# Fitting a two-helix minibinder to a helix-turn-helix protein

A surface that mixes oily and charged side chains poses a double problem: a binder must shield the hydrocarbon from water without burying charges that have no partner. The site studied here, on a helix-turn-helix protein from Streptosporangiales, was such a surface.

Target sequence: MRDTSETPTPREQERERVIAERIQRALTGKSDKELQAALGWSSSQIGRAKRGEMTNPTAKTMGALQTLFPDIPLGYWAGEAAPSDETPSAEMLVLTRSIGDLDEEARQQIVDFANMVRRVHGLPPVNK

Starting binder, 64 residues: PTPREEALALAVRLIAFLERRIAETRREVARMARRGGDPSKARRRLVRLRDLLIDVQAYRAASR

Co-folded model of the target and the binder:
Amino acid sequence: MRDTSETPTPREQERERVIAERIQRALTGKSDKELQAALGWSSSQIGRAKRGEMTNPTAKTMGALQTLFPDIPLGYWAGEAAPSDETPSAEMLVLTRSIGDLDEEARQQIVDFANMVRRVHGLPPVNK
Amino acid sequence: PTPREEALALAVRLIAFLERRIAETRREVARMARRGGDPSKARRRLVRLRDLLIDVQAYRAASR
């Protein structure tokens, strides 16, 4: 399963990472039996999803996730941005504004906040 | 706590931190002006800190 003939671009790698993390997080804390009953997935599919390996779910797979989590928009499972009711790019504005002349304590607190906001939106942390 | 609750807690702490740092930077600018120094670097930091504060306040308001 790890041997693919295609190497994703950096942007595709980021999207794949987001998708896998969203699915993994959603299934955390649920037993394999509960998930098998709710989703109709095999133990192998559940294992891959819980290991963060489900990077390109089919429409059937996304439909099953939508059934289990009806309050979450379908595009979430495809790696789409969170709904637009969030502050416009707070984590992006913080990270695209220069913070280089701020002291280390300020930079660390800003990065910690940005990473927590990214976690809320199912995005990986950023270095800085 | 949920990730949203953690983000809001961090936002509250960051707002307080930025307000303190803004106050400190305002005092730095005033000291440099009194001494005939050049406060332009400190003023630029002040602008950046205020822009960040606005962004974090907007996030907190939108996320409650």

Binder helix 1 initially ran along the target from Met116 and Phe113 to the acidic Asp103 and Glu105, while helix 2 reached from Asp101 back to Phe113 and Val117. All structures and changes in binding were computed, and none was measured at the bench. Each step began from the parent sequence, meaning the best design up to that point.

## Around target Phe113

Step 1 put glycine in place of Leu10 in helix 1, and the design ranked far higher. Leucine had rested against target Phe113 and Met116, which glycine only grazed. The binder shifted, bringing its Pro3 onto target Val120 and taking its Glu6 off Met116. Glycine usually destabilizes a helix, so relief of crowding may have outweighed that cost. Gly10 was carried forward.

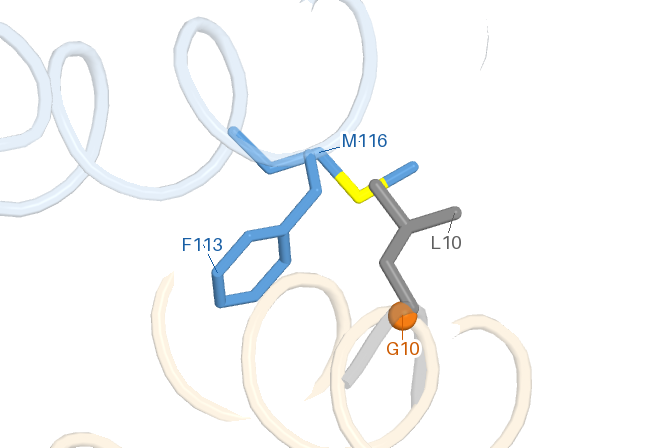
Glycine in place of Leu10 beside target Phe113 and Met116, with the old side chain gray, the new residue orange and the target blue. Each close-up shows one of several predicted models, with close polar atoms joined by dashes; only those that persist from model to model count as bonds in the text.

With histidine in place of Leu14 in step 2, computed binding went down sharply. This helix 1 leucine had nestled against target Gln109, Ile110 and Phe113, whereas the variant could not be placed reliably. A polar ring probably suited this largely oily patch poorly, and leucine stayed.

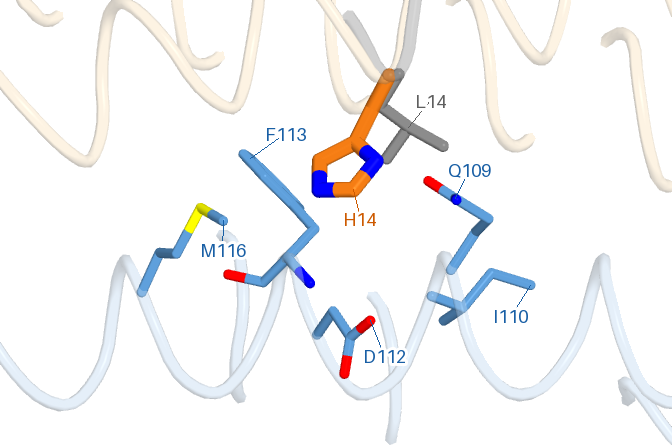
Histidine in place of Leu14, near target Gln109, Ile110 and Phe113.

Step 3, phenylalanine in place of Val56 in helix 2, ranked far lower. Valine had touched target Phe113, and the variant's position on the target was uncertain. Both side chains are hydrophobic, which pointed to size or shape as the difficulty.

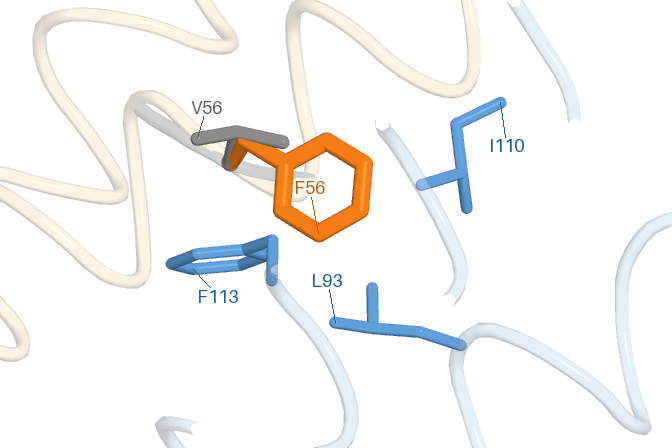
Phenylalanine in place of Val56, overlaid on the earlier pose with target Leu93, Ile110 and Phe113.

## The flanks of the site

In step 4, tyrosine took the place of Arg21 in helix 1, and the modelled interface deteriorated. Arginine had formed salt bridges with target Asp103 and Glu105, while tyrosine hydrogen-bonded to Asp103 and leaned on Ala106. The binder also moved, drawing its Arg45 off target Asp101 and its Asp55 near the like charge of target Glu91. A neutral ring apparently could not replace the positive charge.

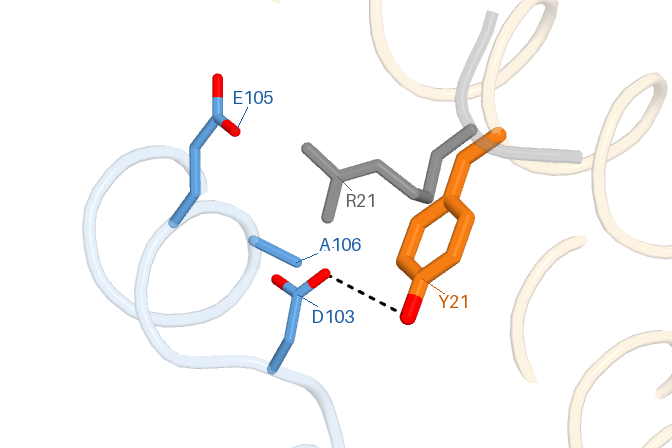
Tyrosine in place of Arg21, with target Asp103, Glu105 and Ala106.

Glycine in place of Ala58, in step 5, left the ranking about the same. Neither residue made lasting contact from this helix 2 position, although the pose shifted and binder Arg48 reached target Leu102. The parent sequence kept alanine.

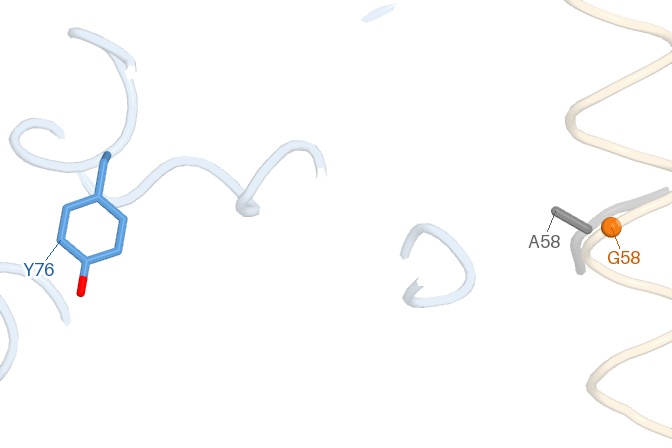
Glycine in place of Ala58, shown with target Tyr76.

## Along helix 2

Step 6 placed phenylalanine where Asp51 had been, and computed binding went up. In the starting design, the aspartate had paired with target Arg97; the ring instead lay against target Ile72 and Tyr76. As the binder resettled, its Arg26 formed a salt bridge with target Asp71, its Leu46 met that same residue, and its Arg48 met target Leu102. Covering a hydrophobic patch plausibly favored this arrangement, and Phe51 was kept.

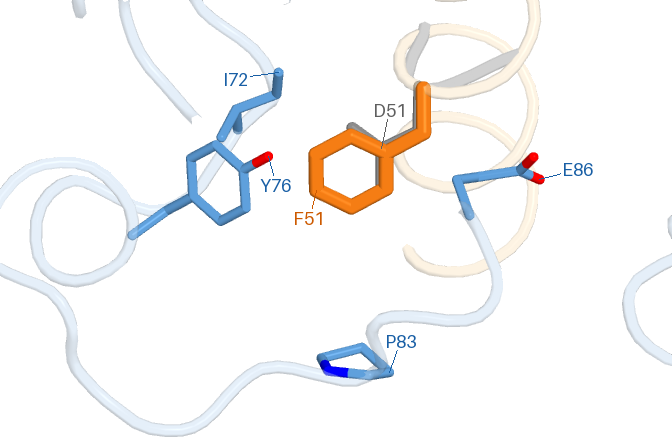
Phenylalanine in place of Asp51, with the old binder overlaid on the new pose near target Ile72 and Tyr76.

Step 7 combined isoleucine in place of Leu52 with leucine in place of Ala62, and the modelled interface improved. Leu52 had only brushed target Ile99, Leu102 and Ile110, whereas isoleucine sat against Ile110. Leu62 reached target Thr28, where alanine had lacked a regular partner. Either substitution could have supplied the gain, and both entered the parent sequence.

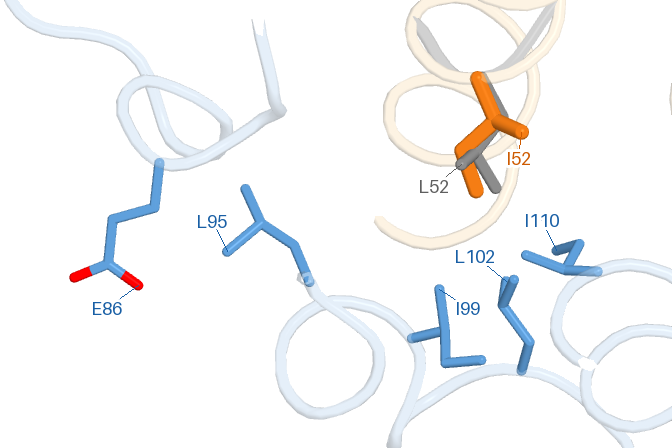
Isoleucine in place of Leu52, among target Ile99, Leu102 and Ile110.

With tyrosine in place of Arg45 and threonine in place of Arg48 in step 8, computed binding held roughly steady. Both new residues still touched target Leu102. Arg48's salt bridge to target Asp101 and hydrogen bond to the Ser98 backbone disappeared, while Tyr45 gained a hydrogen bond to target Asp103. Losses and gains may have cancelled, and the arginines stayed.

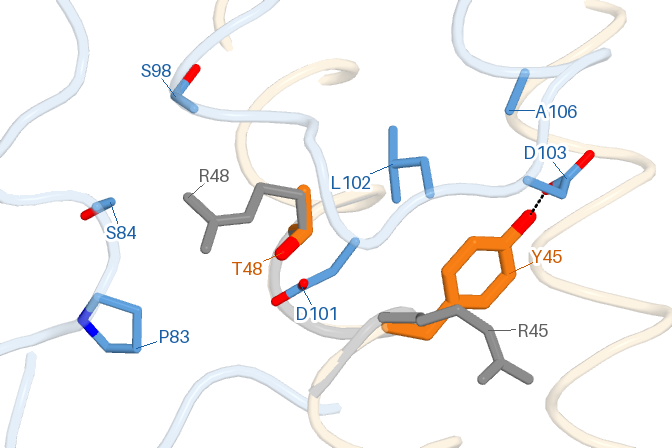
Tyrosine in place of Arg45 and threonine in place of Arg48, near target Ser98, Asp101, Leu102 and Asp103.

Step 9, threonine in place of Ile52, ranked about level with the parent sequence and was not adopted. Threonine, which also branches at its beta carbon, preserved the contact with target Ile110, perhaps explaining the tolerance.

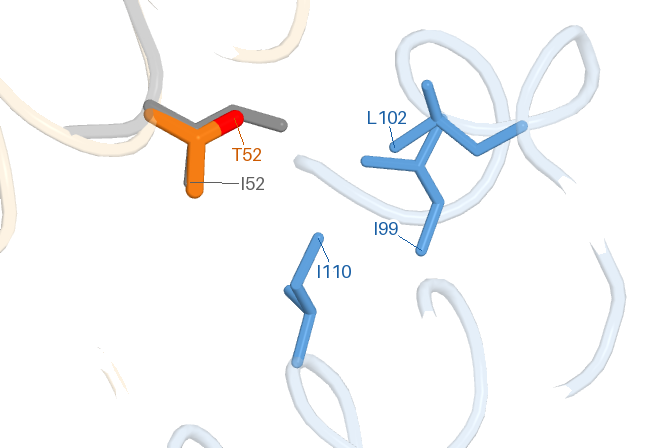
Threonine in place of Ile52, with target Ile99, Leu102 and Ile110.

## Near target Gln109, Thr28 and Arg25

Step 10 put valine in place of Phe17 and proline in place of Leu62, and the modelled interface deteriorated greatly. On helix 1, the ring had covered target Glu105, Ala106 and Gln109; valine reached only Gln109. Proline, which tends to break helices, lost helix 2's leucine contact with target Thr28. Binder Arg21 also parted from target Glu105, and binder Arg48 from target Leu102. The effects of the two substitutions could not be separated.

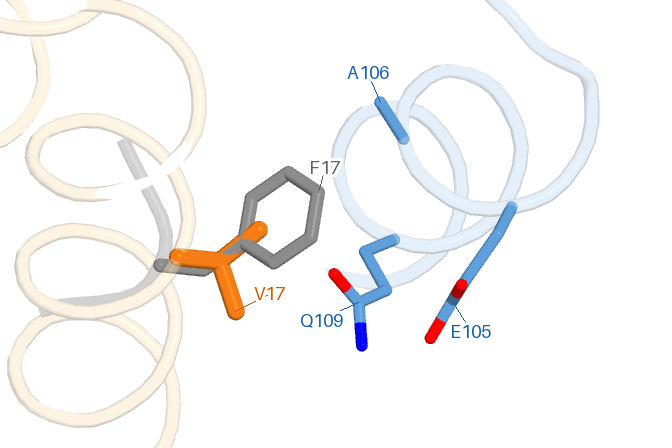
Valine in place of Phe17, beside target Glu105, Ala106 and Gln109.

Alanine in place of Asp55 ranked lower in step 11. By then this helix 2 aspartate formed a salt bridge with target Arg25, whereas alanine merely skimmed target Leu95. The binder shifted, taking its Arg26 and Leu46 off target Asp71 and its Arg48 off Leu102. The charge pair had probably helped to hold the pose.

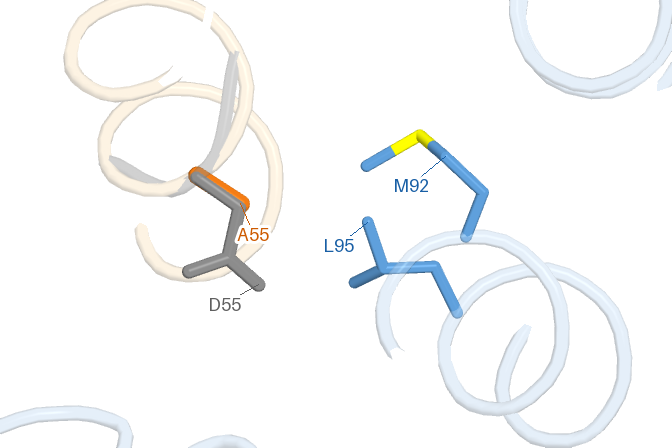
Alanine in place of Asp55, with the old binder overlaid on the new pose near target Met92 and Leu95.

When step 12 put valine in place of Ile54, computed binding went down steeply. From helix 2, isoleucine had touched target Arg25, Ala26 and Phe69. Valine, one carbon smaller, no longer reached Arg25. Binder Arg48 also left target Leu102, and binder Arg50 left target Pro70, suggesting that a small gap loosened the fit further along the helix.

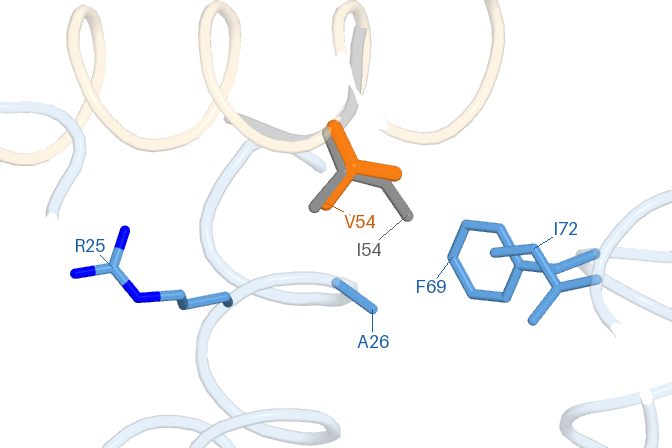
Valine in place of Ile54, with target Arg25, Ala26 and Phe69.

Step 13, with tryptophan in place of Asp55 and threonine in place of Gln57, ranked far lower. Tryptophan gave up the salt bridge to target Arg25, hydrogen-bonding to target Glu91 and lying against Met92 and Leu95. Position 57 exchanged target Gly29 for Pro73. The displaced binder gained contacts at target Tyr76 and Ala81 but lost others at Pro70 and Asp71. The new contacts apparently did not repay the losses, though neither substitution was tested alone.

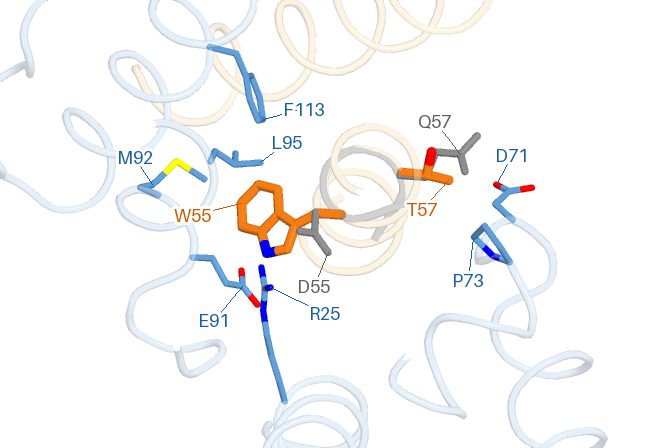
Tryptophan in place of Asp55 and threonine in place of Gln57, with the old binder overlaid on the new pose near target Arg25, Pro73 and Glu91.

## The target's Asp71 loop and Phe113 patch

In step 14, lysine in place of Ile22 made the modelled interface deteriorate. This helix 1 isoleucine had scarcely reached target Asp71, and lysine found no stable partner despite its opposite charge. Binder Arg50 lost its contact with target Pro70 and its salt bridge to Asp71, but the contacts did not clearly explain the decline.

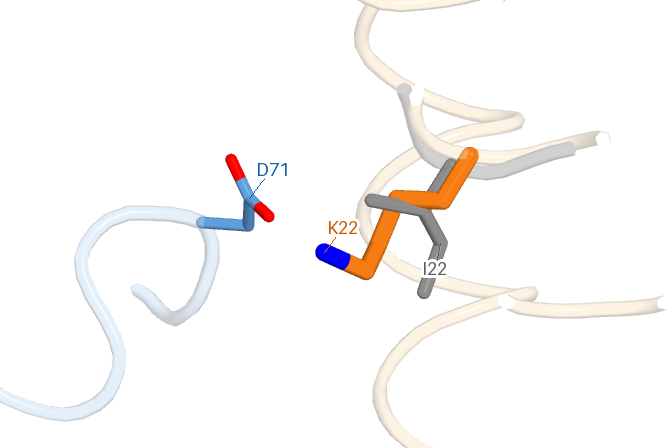
Lysine in place of Ile22, shown with target Asp71.

Step 15 tried phenylalanine in place of Val56 in the current parent sequence, and it ranked far lower. The ring touched target Ile110 as well as valine's partner, Phe113, while binder Arg48 came off target Leu102. As in step 3, the bulk probably fitted poorly, even though it reached more of the target locally.

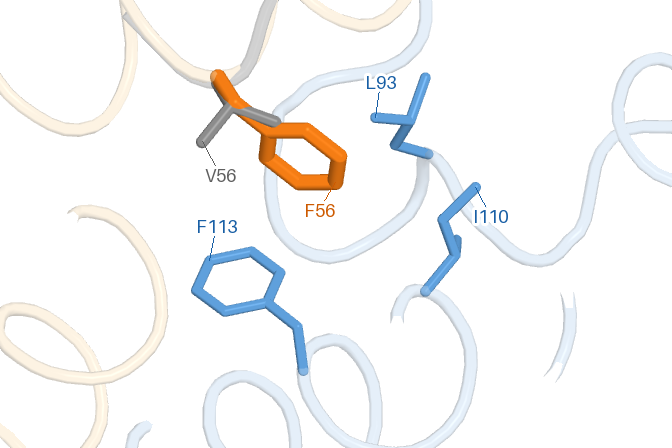
Phenylalanine in place of Val56, among target Leu93, Ile110 and Phe113.

Computed binding was essentially unchanged by isoleucine in place of Leu46 in step 16. Both isomers rested on target Asp71 from helix 2, so branching seemed unimportant here. Leucine was retained.

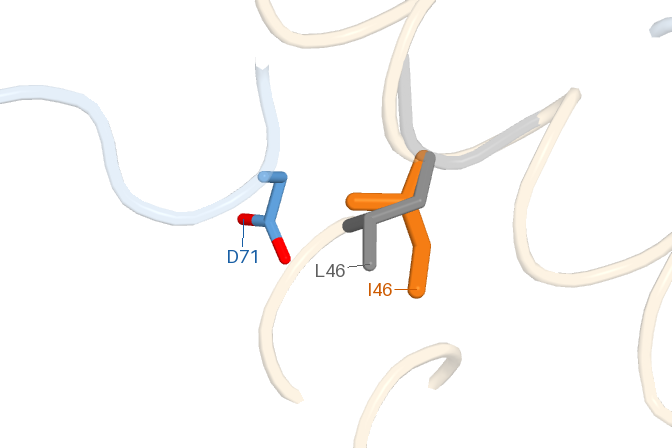
Isoleucine in place of Leu46, beside target Asp71.

Step 17 put isoleucine in place of Arg50 in helix 2, and the ranking hardly moved. Isoleucine still lay against target Asp71 and Ile72, but lacked the Pro70 contact and the salt bridge to Asp71. Those interactions therefore looked dispensable, making their loss a weak explanation for step 14. The parent sequence kept arginine.

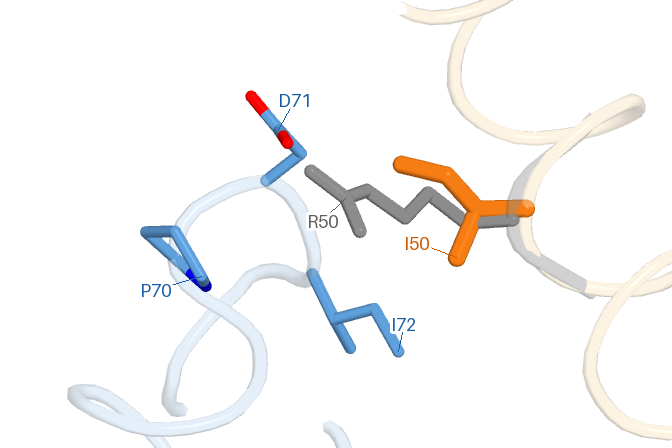
Isoleucine in place of Arg50, with target Pro70, Asp71 and Ile72.

## The whole interface

The best design was the one from step 7, carrying Gly10, Phe51, Ile52 and Leu62. It ranked far higher than the start, and its interface was predicted with confidence.

Final sequence: PTPREEALAGAVRLIAFLERRIAETRREVARMARRGGDPSKARRRLVRLRFILIDVQAYRALSR

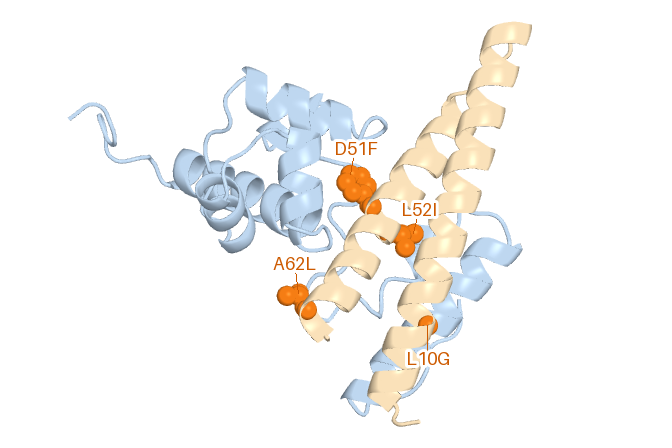
The final complex, with the target pale blue, the binder pale orange and side chains that differ from the start as orange spheres.

The predictions favored closely sized nonpolar residues along the target helix bearing Ile110 and Phe113: glycine at binder position 10, leucine at 14, valine at 56 and possibly an aromatic ring at 17. On the neighboring patch, they favored phenylalanine at binder position 51, against target Ile72 and Tyr76, and the full reach of isoleucine at 54. The preferred charges were binder Arg21, facing target Asp103 and Glu105, and binder Asp55, facing target Arg25.

Binder positions 45, 46, 48, 50 and 52 tolerated the alternatives tried, as did 58. The predictions argued against leucine's bulk at 10, a polar ring at 14, lysine at 22, a shorter side chain at 54, a large ring at 56, and removing the charge at 21 or 55.